# Mutating a minibinder against a sugar N-acetyltransferase

The target was UDP-4-amino-4,6-dideoxy-N-acetyl-beta-L-altrosamine N-acetyltransferase from Betaproteobacteria.

Target sequence: MSTQETRLRRATENDLATILRWRNHPEVRRVMFTDHEITEAEHLAWWSRVHDDPAYRLLLIEHRDTPCGVVTFSRMDVAAATWLWGFYLDPEGFADGLERLRAWNGMELASLAWARSELECVELRCEVFAFNTAVLQMHLRHRFIETGRYMRQRGSESLEVIQLSRKP

Starting binder sequence: VILSPDMSLEELDENYEEILERVKELRKIDEDDLTDEELALVRYIQKFGKDLIGAPSRPKSKGGRRSHDYGDDDDN

Folding the sequences together gives this model.
């Protein structure tokens, strides 16, 4: 399976309704730091802050020409060319776990390539809740290494976060 | 090759495409006709894939930077 089945493109204003719908799905909210339901007003304010910020990239994942998720990059350090990577797939965009796994693998590969070519990224970082074991295993499979752990408060919960990085 | 949920990360990495193609073919077979190992592999891959949802991407703020996340105020 090649990265040609999965591509990344920049999001435009026309994608905002779709992004909001995906982001508000209960399964997506469960794995994010901000887990309340996002209002349209919050979403538009967020877009206004980020769409033209050179330290941010908001991308759509297209798998077999169908939009199916989001990838983000946030610059952490200009001098060290270090970026933070985030992502989610449409929880209802795949009826089959096998196809979701194929799309996830393609997203990991496409994100690494995009970080190399479009960001000149030297160090790509990501974070994952420790309970999110499937995503952790996929990152390890793609040669990310664990670099640390910390506790993060989310509402009344204290949740362990695992930090990973690699050179793209 | 007998593919199983007990495979190491290195084994999965080296056999990824073969595993996915094997599961695709096994899904065409009645579960009653699969070996225990084949059934376990199919179920593992399907559940594993269903669990691939997403991960967060908000760095802690370092004074005065634009937030790249929605207006979450409970981050220290």
């Amino acid at each position: 399976m090649s990265t040609q089945e999965t591509r990344l493109r920049r999001a435009t204003e026309n994608d905002l309704a779709t992004i909001l719908r995906w982001r508000n799905h209960p399964e997506v909210r469960r794995v994010m730091f901000t887990d309340h339901e996002i209002t349209e007003a919050e979403h538009l304010a967020w877009w206004s802050r980020v769409h033209d910020d050179p330290a941010y990239r908001l991308l759509l994942i297209e798998h077999r020409d169908t939009p199916c998720g989001v990838v983000t990059f946030s610059r952490m350090d200009v001098a060290a060319a270090t970026w933070l990577w985030g992502f989610y797939l449409d929880p209802e965009g795949f009826a089959d776990g096998l196809e979701r796994l194929r799309a996830w693998n393609g997203m990991e590969l496409a994100s690494l390539a995009w970080a190399r070519s479009e960001l000149e990224c030297v160090e790509l970082r990501c974070e994952v809740f420790a309970f999110n074991t499937a995503v952790l295993q996929m990152h390890l499979r793609h040669r990310f290494i664990e670099t640390g752990r910390y506790m993060r408060q989310r509402g009344s919960e204290s949740l362990e976060v695992i930090q990973l990085s690699r050179k793209p | 090759v007998i593919l199983s949920p007990d495979m190491s990360l290195e084994e999965l990495d080296e056999n990824y495409e073969e595993i996915l193609e094997r599961v695709k073919e096994l899904r065409k077979i009645d579960e009653d006709d699969l070996t225990d190992e084949e059934l376990a592999l199919v179920r593992y891959i399907q559940k594993f894939g269903k669990d691939l949802i997403g991960a967060p991407s908000r760095p802690k703020s370092k004074g005065g930077r634009r937030s790249h996340d929605y207006g979450d105020d409970d981050d220290n």

All complexes were modeled and all binding outcomes predicted from them, not measured.

Step 1. With binder mutations Pro56 to Arg and Tyr70 to Lys, predicted binding was about the same, so the starting design remained the baseline. Arg56 still touched target Met32 but not Phe33. Lys70 gave up the tyrosine's contacts around target Ile38, His43 and Trp46, while binder Asn76 picked up Ile38 and Trp46, perhaps compensating.

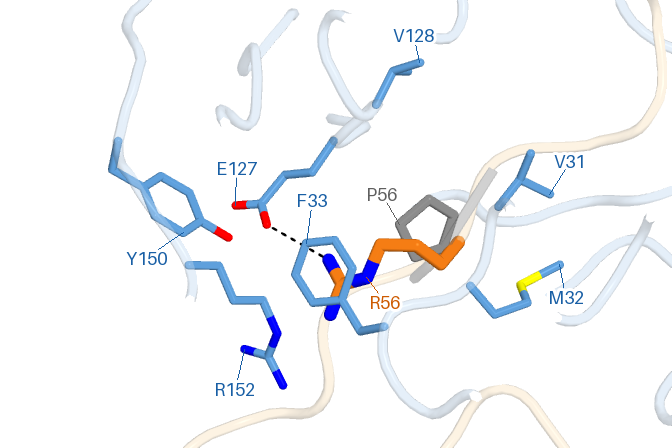
Pro56 to Arg near target Met32 and Phe33, with the old side chain gray, the new orange and target residues blue. Throughout, dashed lines are the polar contacts of just the one model drawn; the text follows the consensus of the predictions, so the two can differ.

Step 2. Changing Ile53 to Tyr and Asp75 to Tyr gave a design predicted to bind worse, and both were dropped. Tyr53 kept the backbone hydrogen bond to target Leu89 but traded Val28 and Val31 for Pro91, suggesting that isoleucine fitted the valines more snugly. Position 75 lost only a glancing contact with target Arg152.

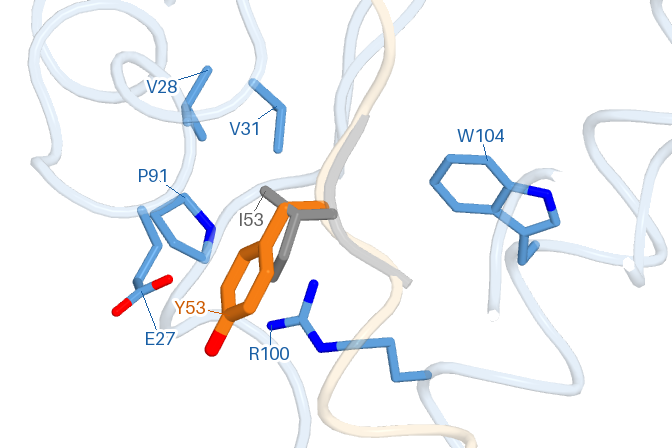
Ile53 to Tyr among target Val28, Val31 and Pro91.

Step 3. Ala55 to Pro with Tyr70 to His was predicted to bind far worse and was discarded. No reliable pose emerged. Ala55 had formed a backbone hydrogen bond with target Phe87, which proline, lacking an amide hydrogen, may have disrupted, although His70 could also have contributed.

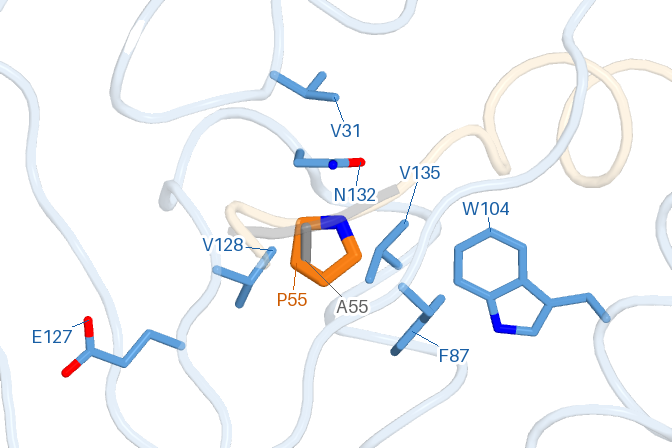
Ala55 to Pro beside target Phe87 and Val128.

Step 4. After Gln46 to Arg and Ser57 to Arg, predicted binding was far worse, and the baseline stood. Arg46 lost the glutamine's hydrogen bonds to target Asp96, Gly97 and Leu98 without replacing them. Arg57 gained a hydrogen bond to target Thr72, but neighboring binder residues lost contacts, possibly because its bulk displaced the loop.

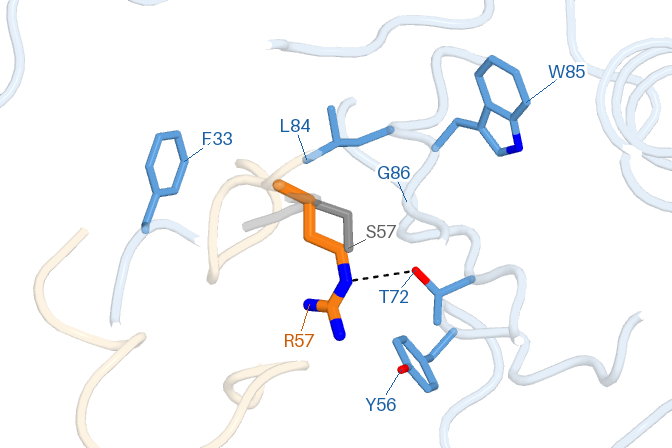
Ser57 to Arg near target Thr72 and Leu84.

Step 5. The variant carrying Tyr16 to Arg and Asp69 to Asn was predicted to bind worse and was set aside. Tyr16 had rested against target Leu101, Asn105 and Arg141. In a shifted pose, Arg16 paired with target Asp96 and Glu99 but approached the like charges of Arg64 and Arg102. Asn69 lost hydrogen bonds to target Thr34 and Arg49, so either mutation could have been responsible.

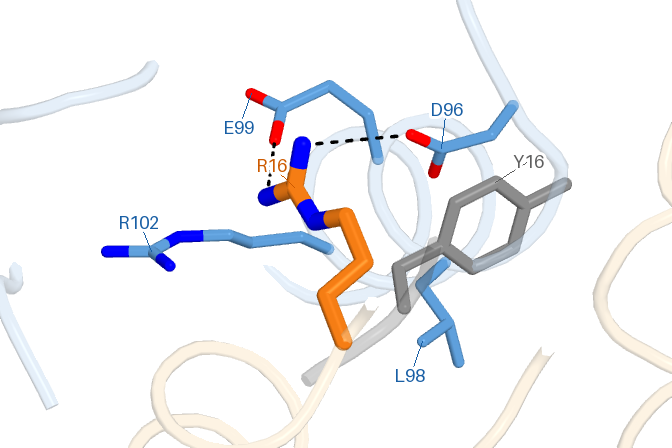
Tyr16 to Arg near target Asp96, Glu99 and Arg102, with the old binder overlaid on the new pose.

Step 6. Leu52 to Val and His68 to Val made predicted binding far worse, and neither was kept. Val52 retained target Arg100 and Trp104 but no longer reached Leu101, Ala134, Val135 or Met138, probably leaving a hydrophobic pocket underfilled. Val68 also lost the histidine's contacts, including hydrogen bonds to target Asp53 and Ser74.

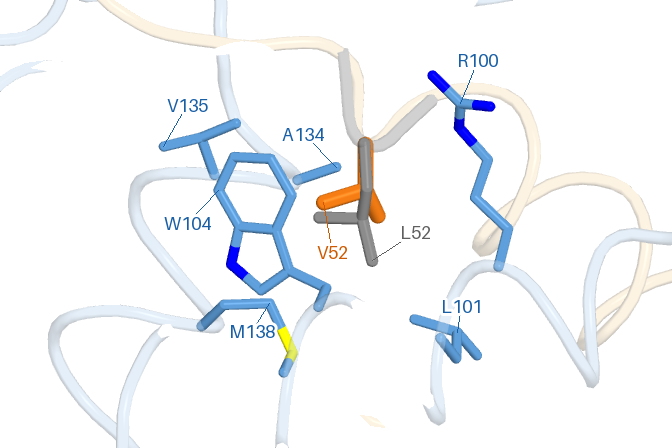
Leu52 to Val among target Leu101, Trp104 and Met138.

Step 7. Asp51 to Leu plus Asp72 to Tyr left predicted binding essentially unchanged, and the baseline stayed. Leu51 settled against target Ala134, which the aspartate had only grazed, while the previously free position 72 brushed target Thr34 and Trp46. These additions apparently offered little.

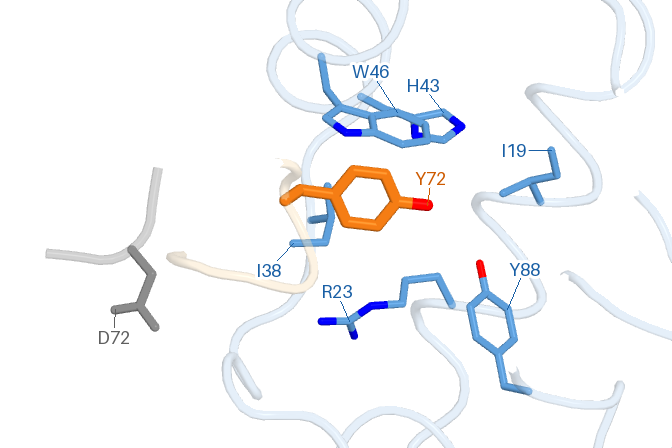
Asp72 to Tyr with target Ile38, His43 and Trp46, the old binder overlaid on the new pose.

Step 8. Pairing Leu20 to Met with Asp51 to Leu gave a design predicted to bind much like the baseline, which was retained. Methionine covered the same target Leu98, Leu101 and Arg102 as leucine, consistent with either hydrophobic side chain suiting this helix position. Leu51 again met target Ala134.

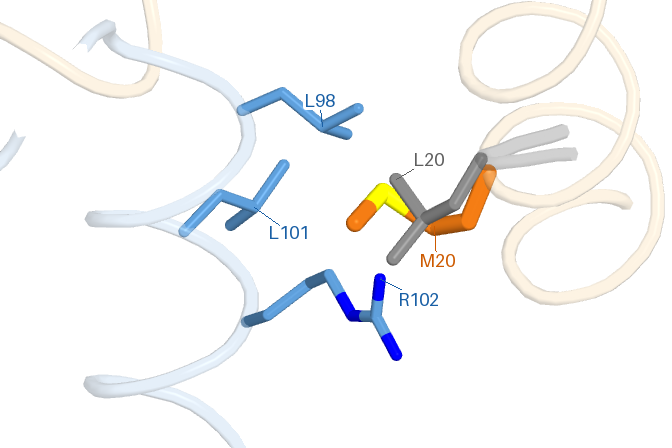
Leu20 to Met against target Leu98, Leu101 and Arg102.

Step 9. With Arg27 to Met and Gln46 to Leu, the design was predicted to bind better and became the baseline. In the second helix, Arg27 had made no lasting contact, whereas Met27 lay against target Asp96 and Leu98. In the third, Leu46 exchanged hydrogen bonds for packing against target Gly97 and Leu98. Burying Leu98 from both helices plausibly helped, though neither mutation was tested alone.

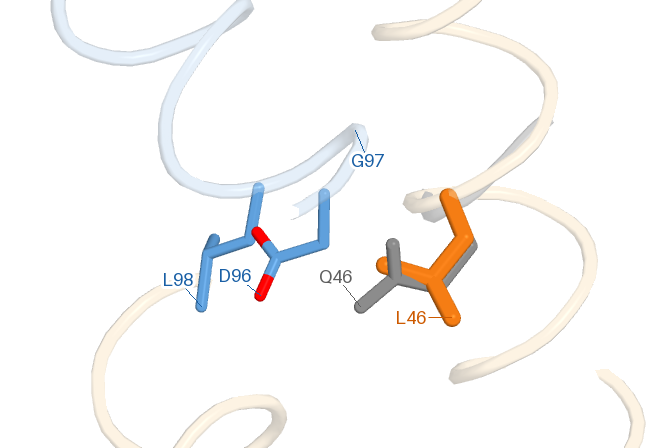
Gln46 to Leu beside target Asp96, Gly97 and Leu98.

Step 10. Leu52 to Phe with Arg66 to Asn was predicted to bind far worse than the new baseline and was rejected. The complex could not be modeled with confidence. Phenylalanine may have been too bulky for the pocket by target Trp104, but replacing Arg66 also removed the charge that had paired with target Asp52.

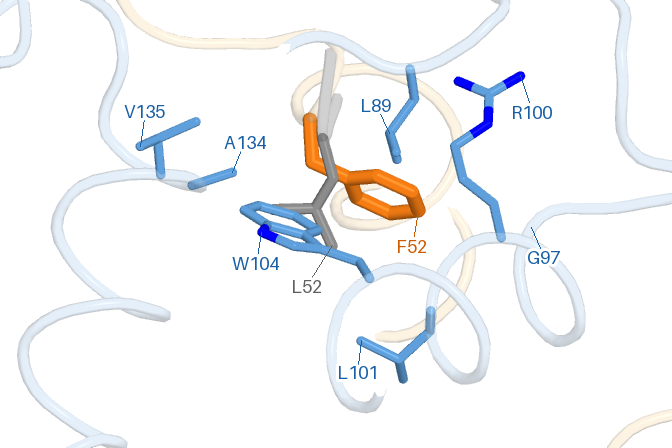
Leu52 to Phe among target Leu101, Trp104 and Val135.

Step 11. Mutating Asp13 to Met and Lys24 to Glu made little difference to predicted binding, and the pair was not adopted. Met13 replaced a salt bridge to target Arg141 with packing. Glu24 gained a salt bridge to target Arg102 as binder Glu17 and Glu21 lost theirs, seemingly an even exchange.

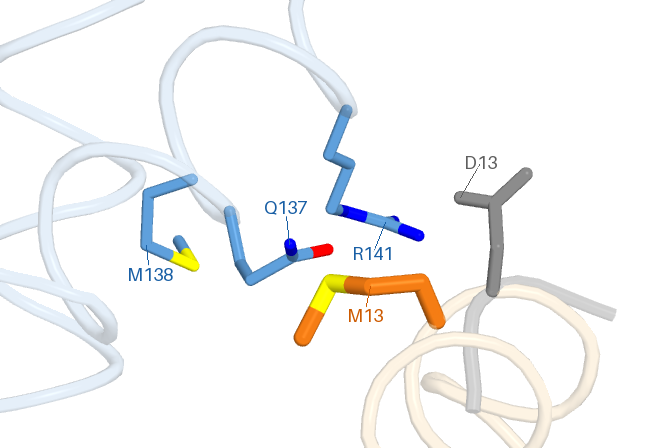
Asp13 to Met near target Arg141, with the old binder overlaid on the new pose.

Step 12. The design with Arg58 to Lys and His68 to Phe was predicted to bind about equally well, leaving the baseline in place. Lys58, like arginine, touched target Phe33 near the positive Arg152. Phe68 lost hydrogen bonds to target Asp53 and Ser74 but stayed against Tyr56 and added Val50. Given valine's lost contacts in step 6, a ring may matter more here than those bonds.

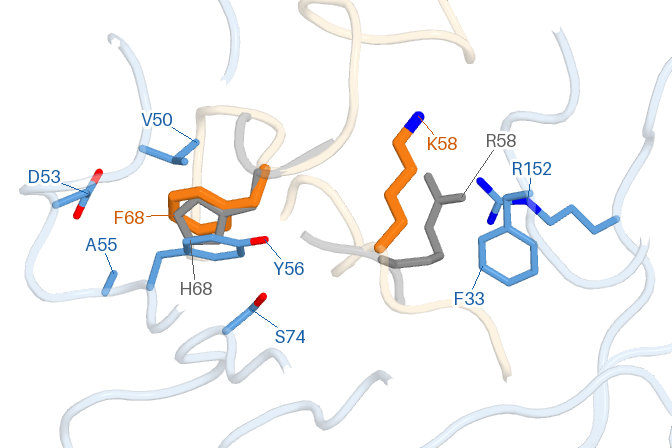
His68 to Phe and Arg58 to Lys with target Phe33, Tyr56 and Arg152.

Step 13. Leu9 to Glu and Ser57 to Ala brought no clear change in predicted binding and were not carried forward. Position 9 swapped packing against target Leu140 for a salt bridge to Arg166. Ala57 rested on target Leu84, which serine had only skimmed.

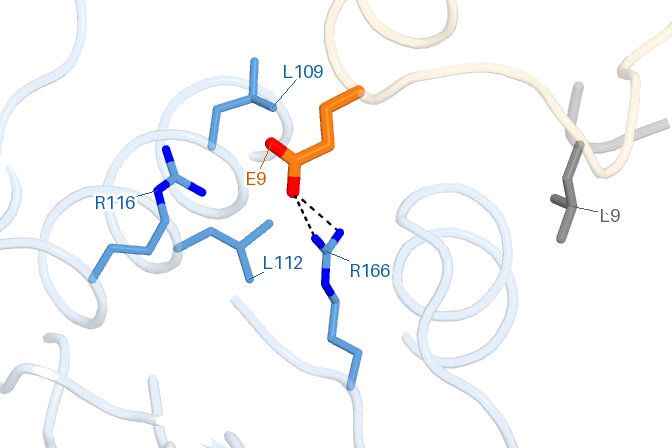
Leu9 to Glu near target Arg166, with the old binder overlaid on the new pose.

Step 14. After Glu10 to Arg and Lys60 to Arg, predicted binding stayed level, and the baseline held. Neither position touched the target consistently before or after, which probably explains why even a charge reversal was tolerated.

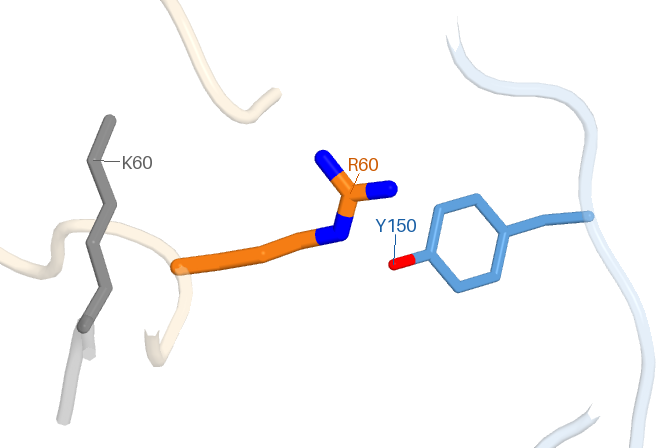
Lys60 to Arg with target Tyr150, the old binder overlaid on the new pose.

Step 15. Leu9 to Lys with Lys62 to Val was predicted to bind about the same and was left behind. Lys9 loosened the contact with target Leu140, and Val62 lost a salt bridge to target Asp77. Neither interaction appeared essential.

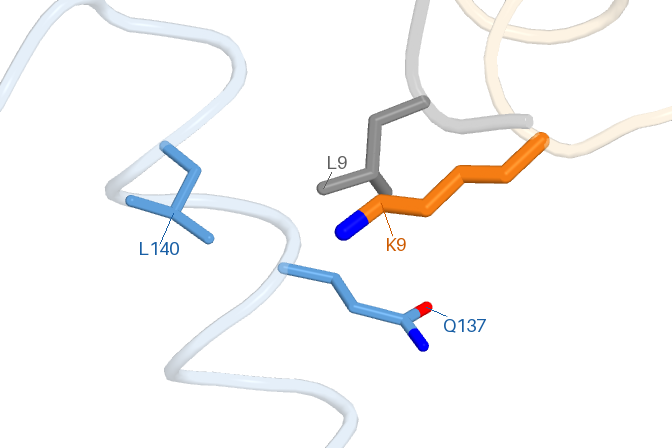
Leu9 to Lys near target Gln137 and Leu140, with the old binder overlaid on the new pose.

Step 16. Leu52 to Gln and Arg58 to His produced far worse predicted binding, and both were abandoned. There was no trustworthy pose to inspect. A polar amide would likely suit the leucine's hydrophobic pocket poorly, though replacing Arg58, which had touched target Phe33, may have contributed.

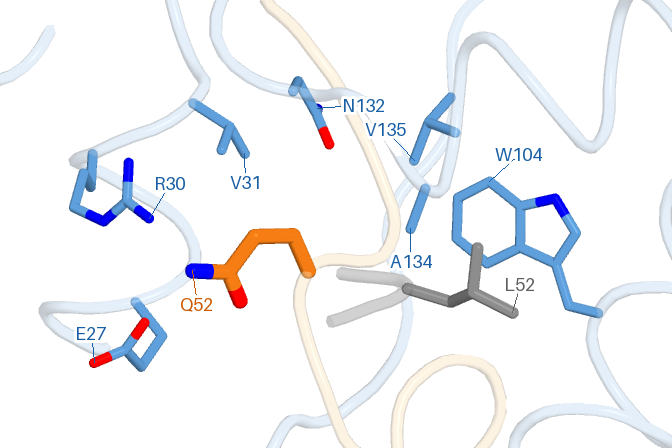
Leu52 to Gln near target Trp104 and Val135, with the variant overlaid on the earlier pose.

Step 17. Combining Asp13 to Met with Tyr44 to Lys gave a design predicted to bind better, which became the baseline. Met13 exchanged the salt bridge to target Arg141 for a backbone hydrogen bond, and Lys44 lost the tyrosine's faint contact with target Gln137. Binder Val23 replaced Lys24 against target Leu98, while salt bridges to target Arg102 disappeared. These contacts did not clearly explain the gain, and Met13 had brought none alongside Glu24 in step 11.

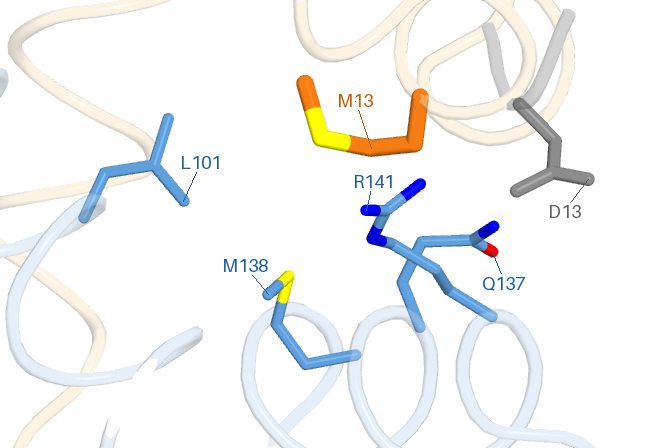
Asp13 to Met near target Met138 and Arg141, with the old binder overlaid on the new pose.

The best design carried Asp13 to Met, Arg27 to Met, Tyr44 to Lys and Gln46 to Leu. It was predicted to bind far better than the start, with a confidently modeled interface.

Final binder sequence: VILSPDMSLEELMENYEEILERVKELMKIDEDDLTDEELALVRKILKFGKDLIGAPSRPKSKGGRRSHDYGDDDDN

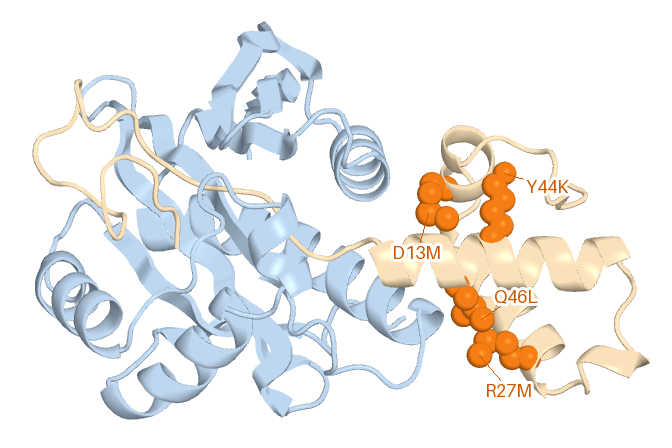
The final complex, with the target pale blue, the binder pale orange and the mutated side chains as orange spheres.

For this target, the predictions favored largely nonpolar helical surfaces around target Leu98 and Leu101, supplied by binder Tyr16, Leu20 (or methionine), Val23, Met27, Leu46 and Phe48. In the binder's loop, they favored leucine at 52, isoleucine at 53, the small Gly54 and Ala55 with their backbone hydrogen bonds, and a ring at 68. Binder positions 9, 10, 51, 60 and 62 tolerated change, as did Tyr70 in one pairing despite its extensive contacts.

The predictions argued most consistently against smaller, bulkier or polar replacements for binder Leu52. They also disfavored designs with tyrosine at 53, proline at 55, valine at 68, or arginine at 16, 46 or 57. Because every mutation came with a partner, these preferences for individual positions remain inferences.